Interviewer: The binder covers a patch of short helices and loops, largely nonpolar, on a YqgF/RNase H-like domain-containing protein from Phascolarctobacterium.

The target sequence is: MSNYLGVDPGRSKTGLALVAADGKILSLHIAMTDNLAAELRQFVGSAKLQGIIMGNGTNNKAIGAVLRELYPDLVPELVGEAYSTEEARSLYWQENPPKGWRKLVPLGLLVPPEPLDAYAAVVQVRRWLKKHEEMD

The starting 90-residue minibinder is: HKNIYIILKKMEKILEEALKELDEDIKEAYKKLEKAYKKIKDNNDNDDDDEYDDLYEEYMKLYYQYIQDLQFYYMFKYVLRIIRRLIRRL

The predicted pose of the binder on its target:
């Protein structure tokens, strides 16, 4: 019902996340930025969006223009990106606990075997939700 | 109560299993790296600089994953060698 689209902007790749109002991860995708409009349509599908949360990093204005074209009723809310890579890394391991030999290594030394762009988008939505929890 | 021999044999078994898993992961990481390199090689014939940058970025991410797996492989192998020497002294 109350779904949020998280967007982690980038020049070549854009992280996408659908996140419920309680912070639950519903789906994740990494889109090619130059094909973002088509990949967004496919990723969001028929899900109803209550808001769009976007990092204020590189290329955010160009990506914002794509979002405005597709979702004119939703103005993206910008969120700061401080420490978002570290939080995305931590979130990846929470969602994908290490298996096998990786369990023998401290998590700080492991590089996740998958790109983190979509998890960065989750972090940004969750930061926004926590900030606005106090307003309601 | 703990016999140090029993502890060392358990560590030996754990490391042996980890090395088997790492060997398979390294093989898979190398395959992914070869495929990414081939995409770069094929793109050089097209002179598409923007696609080259994207392909290079992906190649470098896979390269660092491959190198990380290799580094842990050699570290576990070194530790296993030490453990086996300790077992022989008992």
């Amino acid at each position: 019902m109350s779904n949020y689209l998280g967007v982690d902007p980038g020049r070549s790749k854009t992280g996408l996340a659908l996140v419920a109002a309680d912070g639950k991860i519903l789906s994740l995708h990494i889109a090619m930025t130059d094909n973002l409009a088509a990949e967004l349509r496919q990723f969001v599908g028929s899900a109803k969006l209550q808001g769009i949360i976007m990092g204020n990093g590189t290329n955010n204005k160009a990506i914002g223009a794509v979002l405005r074209e597709l979702y004119p009723d939703l103005v993206p809310e910008l969120v700061g990106e401080a420490y978002s890579t570290e939080e995305a890394r931590s979130l990846y391991w929470q969602e994908n606990p290490p298996k096998g030999w990786r369990k023998l290594v401290p998590l700080g030394l492991l590089v996740p075997p998958e790109p983190l762009d979509a998890y960065a988008a989750v972090v940004q939505v969750r930061r926004w939700l926590k900030k606005h929890e106090e307003m309601d | 109560h703990k016999n140090i021999y029993i502890i060392l044999k358990k560590m030996e078994k754990i490391l042996e299993e980890a090395l088997k898993e790492l060997d398979e992961d390294i093989k898979e990481a190398y395959k992914k790296l070869e495929k990414a390199y081939k995409k770069i090689k094929d793109n050089n014939d097209n002179d598409d600089d923007d696609e080259y940058d994207d392909l290079y970025e992906e190649y470098m991410k896979l390269y660092y994953q491959y190198i990380q797996d290799l580094q842990f492989y050699y570290m576990f192998k070194y530790v296993l060698r030490i453990i086996r020497r300790l077992i022989r002294r008992l």

How do they meet?

Designer: Binder helix 1 lies against target residues G100 to L104, while helix 2 runs from target S12, past the loop around V111, to W101. However plausible, all structures and binding effects here are computed, not measured.

Interviewer: Assume the binder carries D54H/Q65G. Is binding predicted to drop?

Designer: No, it's predicted to stay about level. On helix 2, D54 gives up its hydrogen bond to target S12, and Q65 its contact with target P113. Neither seems essential, though binder D69 now meets target W101 and may compensate. The starting design remains the current lead.

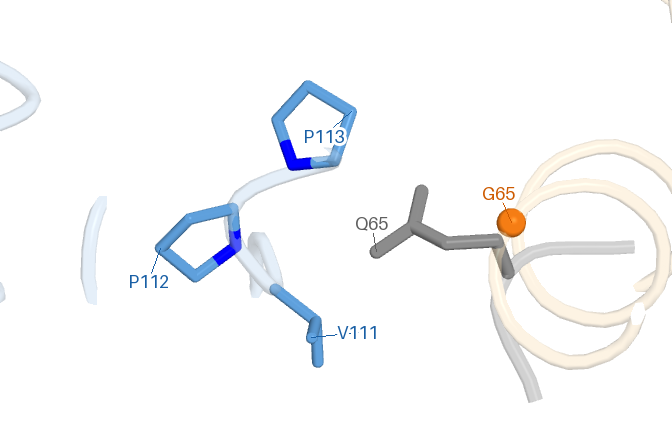
Q65G near target V111, P112 and P113, with the old side chain gray, the new one orange and the target's residues blue. In every panel, a dashed line is a polar contact in that particular model; the description keeps to bonds found in a majority of the models.

Interviewer: Does A18V/E21W improve binding, or is it a liability?

Designer: It's a major predicted liability. On helix 1, A18 rests against target W101 and E21 hydrogen-bonds to that residue's backbone. Larger side chains may crowd the tryptophan, but the variant has no reliable placement to confirm it.

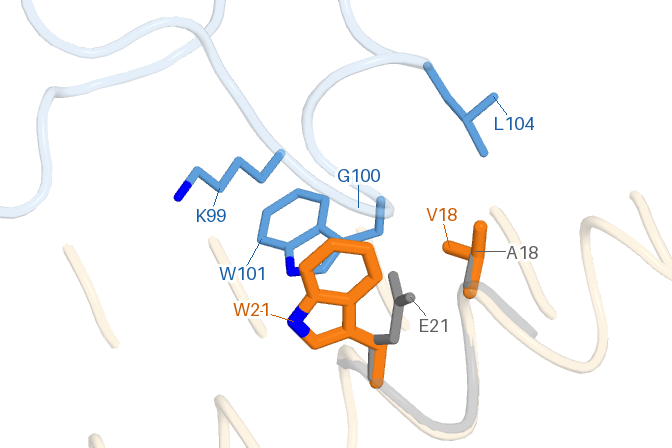
A18V/E21W laid onto the earlier design's pose, near target G100 and W101.

Interviewer: Tell me whether A18M/Q65R/F72M gains or loses affinity.

Designer: It loses heavily in predicted affinity. A18 and F72 originally flank target W101, and Q65 meets target P113. With three replacements and no dependable complex, the cause is unresolved.

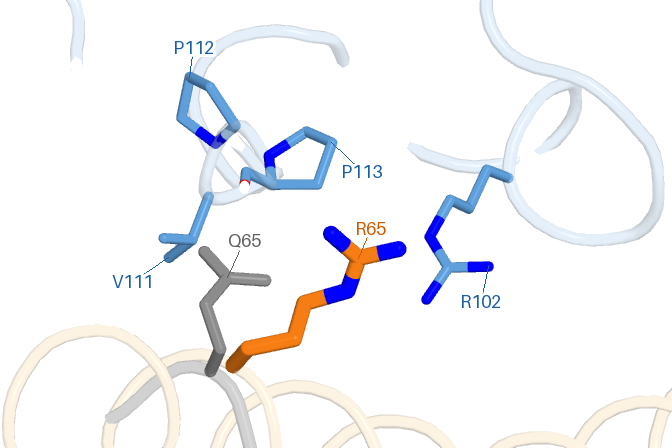
Q65R near target R102, V111 and P113.

Interviewer: Is I14R/Q68D/F72Y likely to strengthen binding?

Designer: No, it's predicted to be roughly neutral. R14 only grazes target L104, where isoleucine fits snugly, and D68 loses glutamine's hydrogen bonds to the target backbone at L109 and V111. Y72, with its added hydroxyl, takes those bonds over, which may offset the loss.

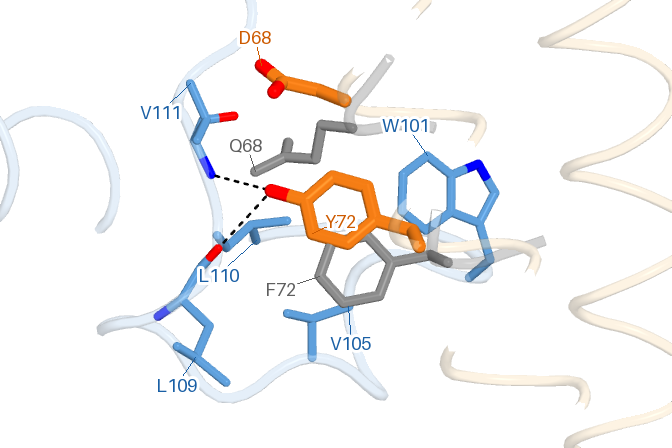
Q68D/F72Y near target W101, L109 and V111.

Interviewer: Suppose L22K/K61Q goes in. Is binding predicted to drop?

Designer: Yes, sharply, with no clear binding arrangement. K61 has no stable partner, whereas L22 leans on target W101, so putting a charge against that ring is the likelier problem.

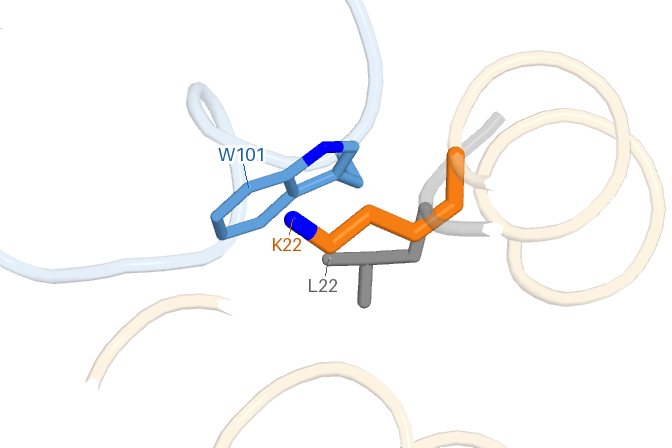
L22K beside target W101.

Interviewer: Does L22F/E57D/F72A help or hurt?

Designer: It's predicted to hurt badly. E57 only brushes target S12, but L22 and F72 both meet target W101. Enlarging one and trimming the other may spoil that fit, though the new contacts are uncertain.

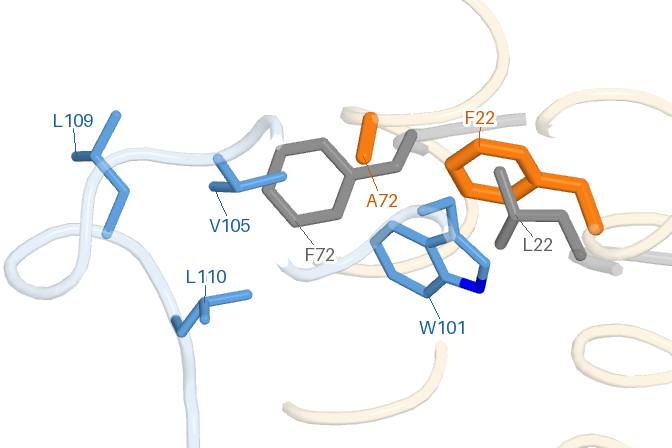
L22F/F72A near target W101 and V105.

Interviewer: Does I14M/L22E gain or lose affinity?

Designer: Predicted affinity falls steeply, and no convincing complex emerges. I14 and L22 cover target L104 and W101 respectively, and a carboxylate probably suits that nonpolar surface poorly.

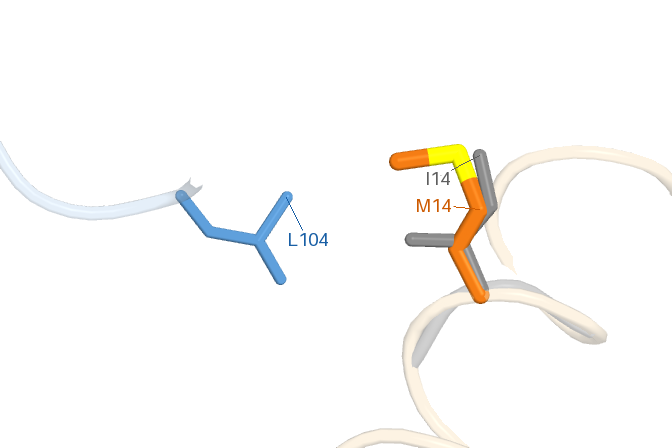
I14M laid onto the earlier design's pose, beside target L104.

Interviewer: Is D25S/F72M likely to strengthen binding?

Designer: No, it's expected to weaken it, leaving the placement unclear. D25, on helix 1, hydrogen-bonds to target W101 and forms a salt bridge with target R102. Serine lacks that charge, although losing the F72 ring may also matter.

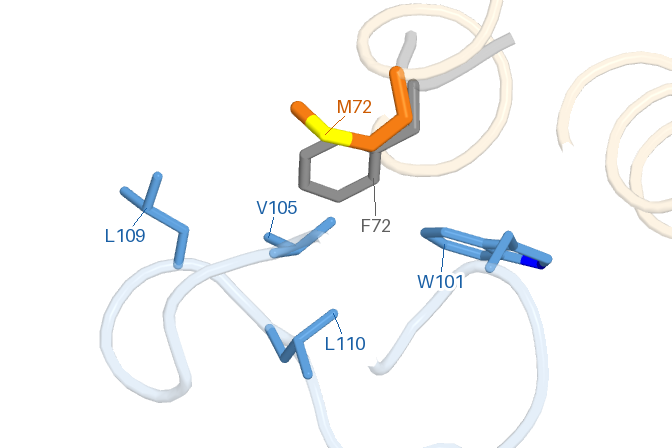
F72M near target W101, V105 and L109.

Interviewer: Assume E21S/F72S is introduced. Does predicted binding drop?

Designer: Yes, a long way. Serine may be too short to replace E21 at the backbone of target W101, or F72 against target W101 and V105. No trustworthy structure separates those possibilities.

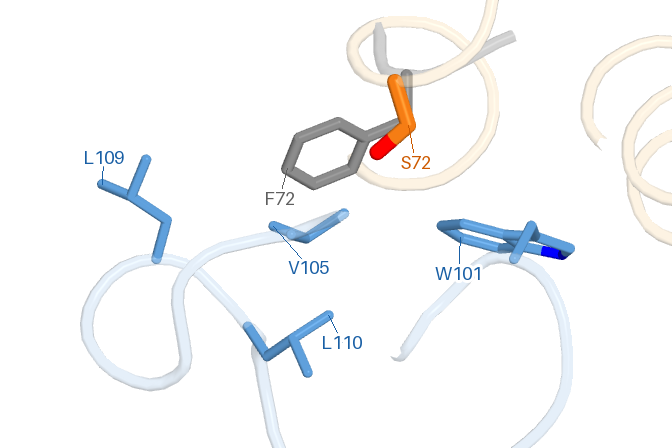
F72S near target W101, V105 and L109.

Interviewer: Is D25M/Q65V an improvement or a liability?

Designer: A predicted liability, with no settled geometry. Methionine cannot reproduce D25's polar bonds to target W101 and R102. Since an earlier trial tolerates losing Q65's contact with target P113, I suspect D25M more.

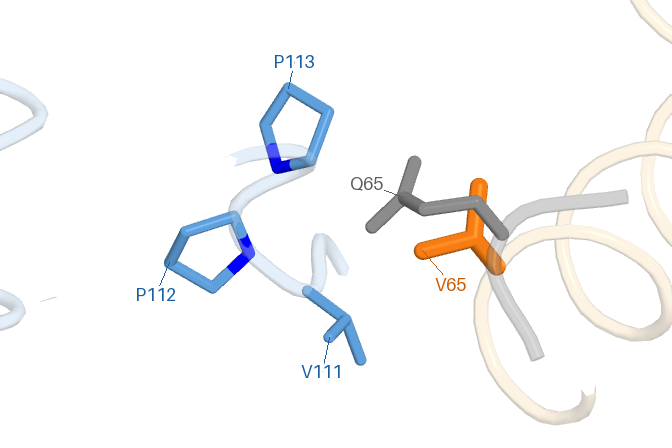
Q65V near target V111, P112 and P113.

Interviewer: Tell me whether D53E/Q68N gains or loses affinity.

Designer: It gains predicted affinity and becomes the current lead. The shorter amide of N68 keeps the hydrogen bonds to the target backbone at L109 and V111. E53 only skims target R11, but binder D54 trades its hydrogen bond to target S12 for a salt bridge with that arginine. The pairing may help, though neither replacement is isolated.

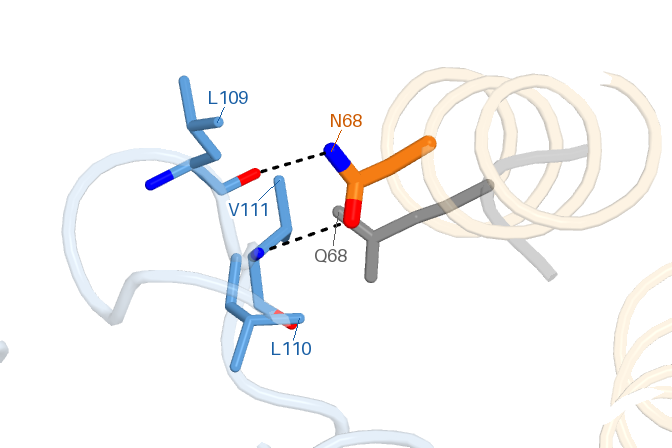
Q68N near target L109, L110 and V111.

Interviewer: Is adding Q65N/D69L likely to strengthen binding?

Designer: No, the prediction is about neutral, so neither is kept. L69 touches target W101 as aspartate does, while position 65 lets go of target V111 and binder N68 loses its backbone bonds. A more hydrophobic contact with the tryptophan might balance those losses.

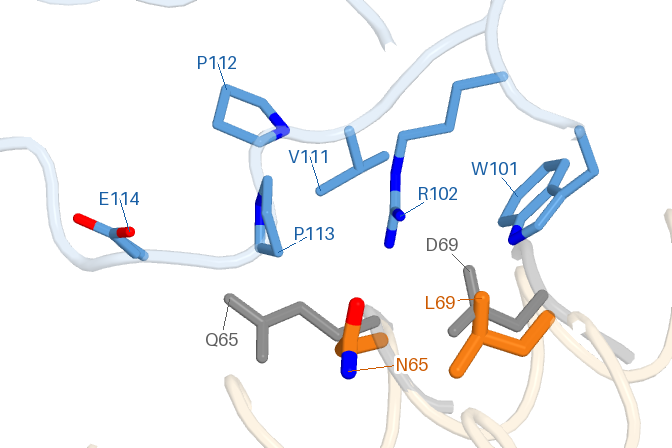
Q65N/D69L near target W101, V111 and P113.

Interviewer: Suppose D25W/N68M/D69Q is introduced. Is binding predicted to drop?

Designer: Yes, severely, with no credible placement. Tryptophan cannot form D25's salt bridge to target R102, and methionine lacks N68's amide for bonding the target backbone. Both could contribute, as could Q69 beside target W101.

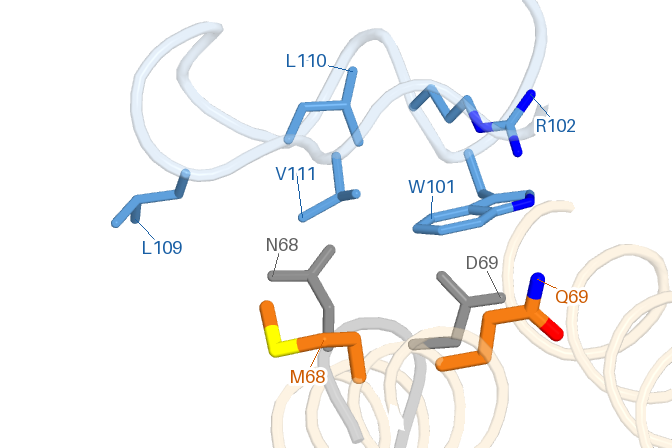
N68M/D69Q near target W101, L109 and V111.

Interviewer: Does L22G/Y64A improve binding or harm it?

Designer: It greatly harms predicted binding, and the new contacts are unclear. Y64 has no lasting target contact, but glycine removes L22's side chain from target W101 and may also loosen helix 1.

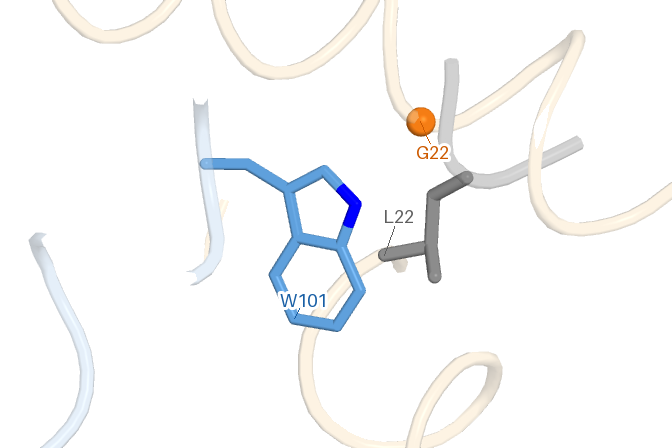
L22G beside target W101.

Interviewer: Does E21Y/L22Y/Q65T gain or lose affinity?

Designer: It's predicted to lose a great deal. E21 and L22 engage target W101, and Q65 meets target V111. Two bulky rings may not fit beside the tryptophan, though the complex is too uncertain to tell.

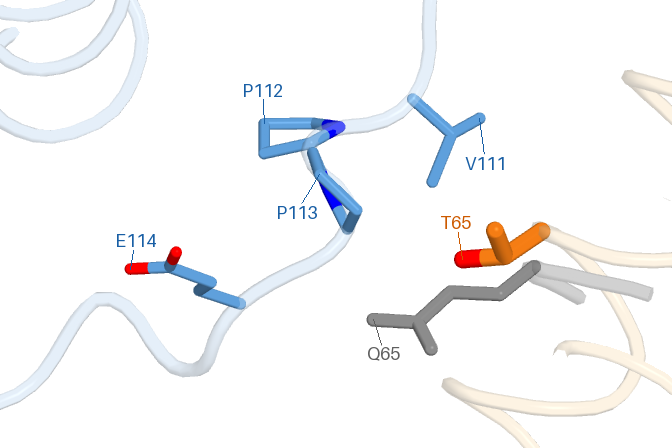
Q65T near target V111 and P113.

Interviewer: Is N68D/F76I likely to strengthen binding?

Designer: No, predicted binding is much weaker, without a reliable arrangement. Unlike asparagine, aspartate cannot donate hydrogen bonds to the target backbone, and here there is no Y72 to step in. Isoleucine may also cover target W101, L104 and V105 less well than F76 does from helix 2.

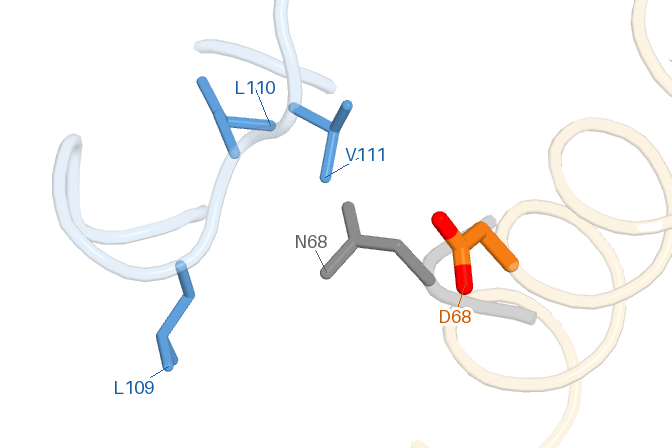
N68D near target L109, L110 and V111.

Interviewer: Assume K61R/F72N goes in. Is binding predicted to drop?

Designer: No, it's predicted to rise, making this the current lead. R61 reaches target P115, where lysine has no stable contact, despite nearing the like charge of target K13. N72 still touches target W101 and V105 but loses L109. A ring thus seems optional there, though the contacts don't show why asparagine would be preferable.

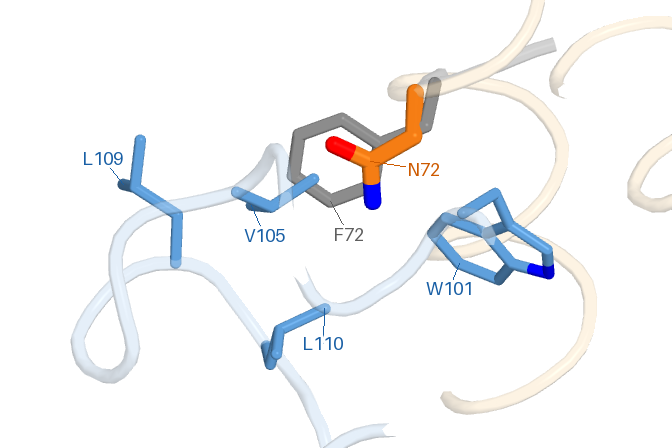
F72N near target W101, V105 and L109.

Interviewer: Does Y64I/Q65L/D69Y improve binding, or is it a liability?

Designer: It improves predicted binding and becomes the current lead. I64 sits against target V111, which tyrosine only grazes, and L65 adds target V111 to its P113 contact. Y69 stays on target W101 and gains a hydrogen bond to R102. Together, better nonpolar matching and that bond plausibly outweigh a lost salt bridge between binder E58 and target K13.

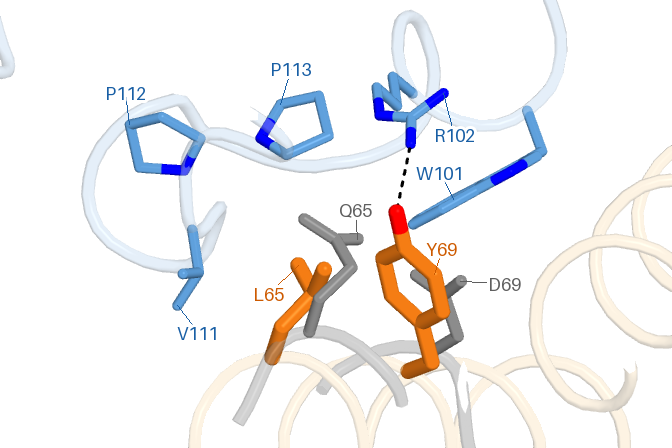
Q65L/D69Y near target W101, R102, V111 and P113.

Interviewer: Tell me whether D54P/R61H/N72M gains or loses affinity.

Designer: It loses predicted affinity and is set aside. P54 still touches target S12 but forfeits the R11 salt bridge, and proline may disturb helix 2. H61 only brushes target P115, where arginine makes fuller contact. M72 keeps asparagine's partners, so the contacts point more to the other replacements.

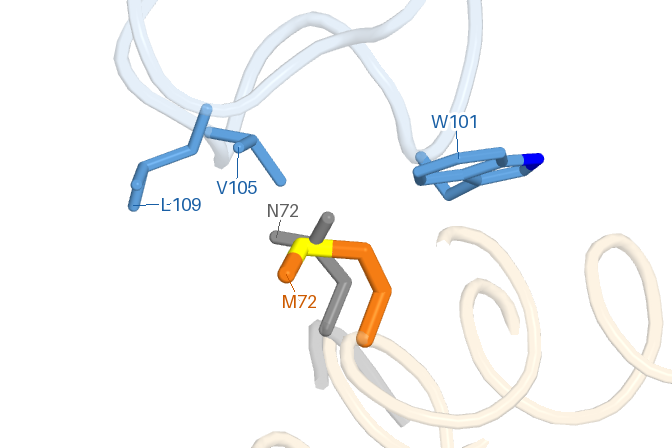
N72M near target W101, V105 and L109.

Interviewer: Which design comes out best overall?

Designer: The one carrying D53E/K61R/Y64I/Q65L/Q68N/D69Y/F72N, which is predicted to bind far better than the start.

Its sequence is: HKNIYIILKKMEKILEEALKELDEDIKEAYKKLEKAYKKIKDNNDNDDDDEYEDLYEEYMRLYILYINYLQNYYMFKYVLRIIRRLIRRL

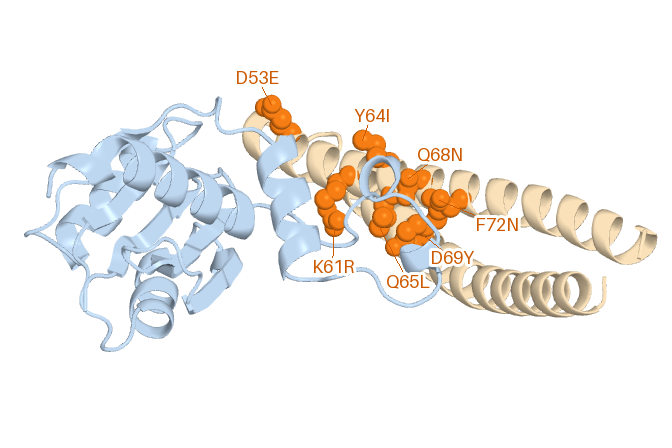
The whole final complex, target pale blue and binder pale orange, with side chains that differ from the start as orange spheres.

Interviewer: What does this target want from a binder?

Designer: The predictions favor enclosing target W101 with a small A18, an aliphatic L22, aromatic Y69 and F76, and N72, while E21 bonds to its backbone and I14 covers target L104. They favor acidic D25 and D54 opposite target R102 and R11. Along the target's L109 to P115 stretch, they favor an amide at binder position 68 for the backbone, aliphatic side chains at 64 and 65, and arginine at 61.

The replacements come in groups, so single-position lessons are inferences. Still, every variant that alters A18, E21, L22 or D25 fares worse, so the predictions argue against bulk at 18, swapping the leucine at 22, or removing the carboxylates at 21 and 25.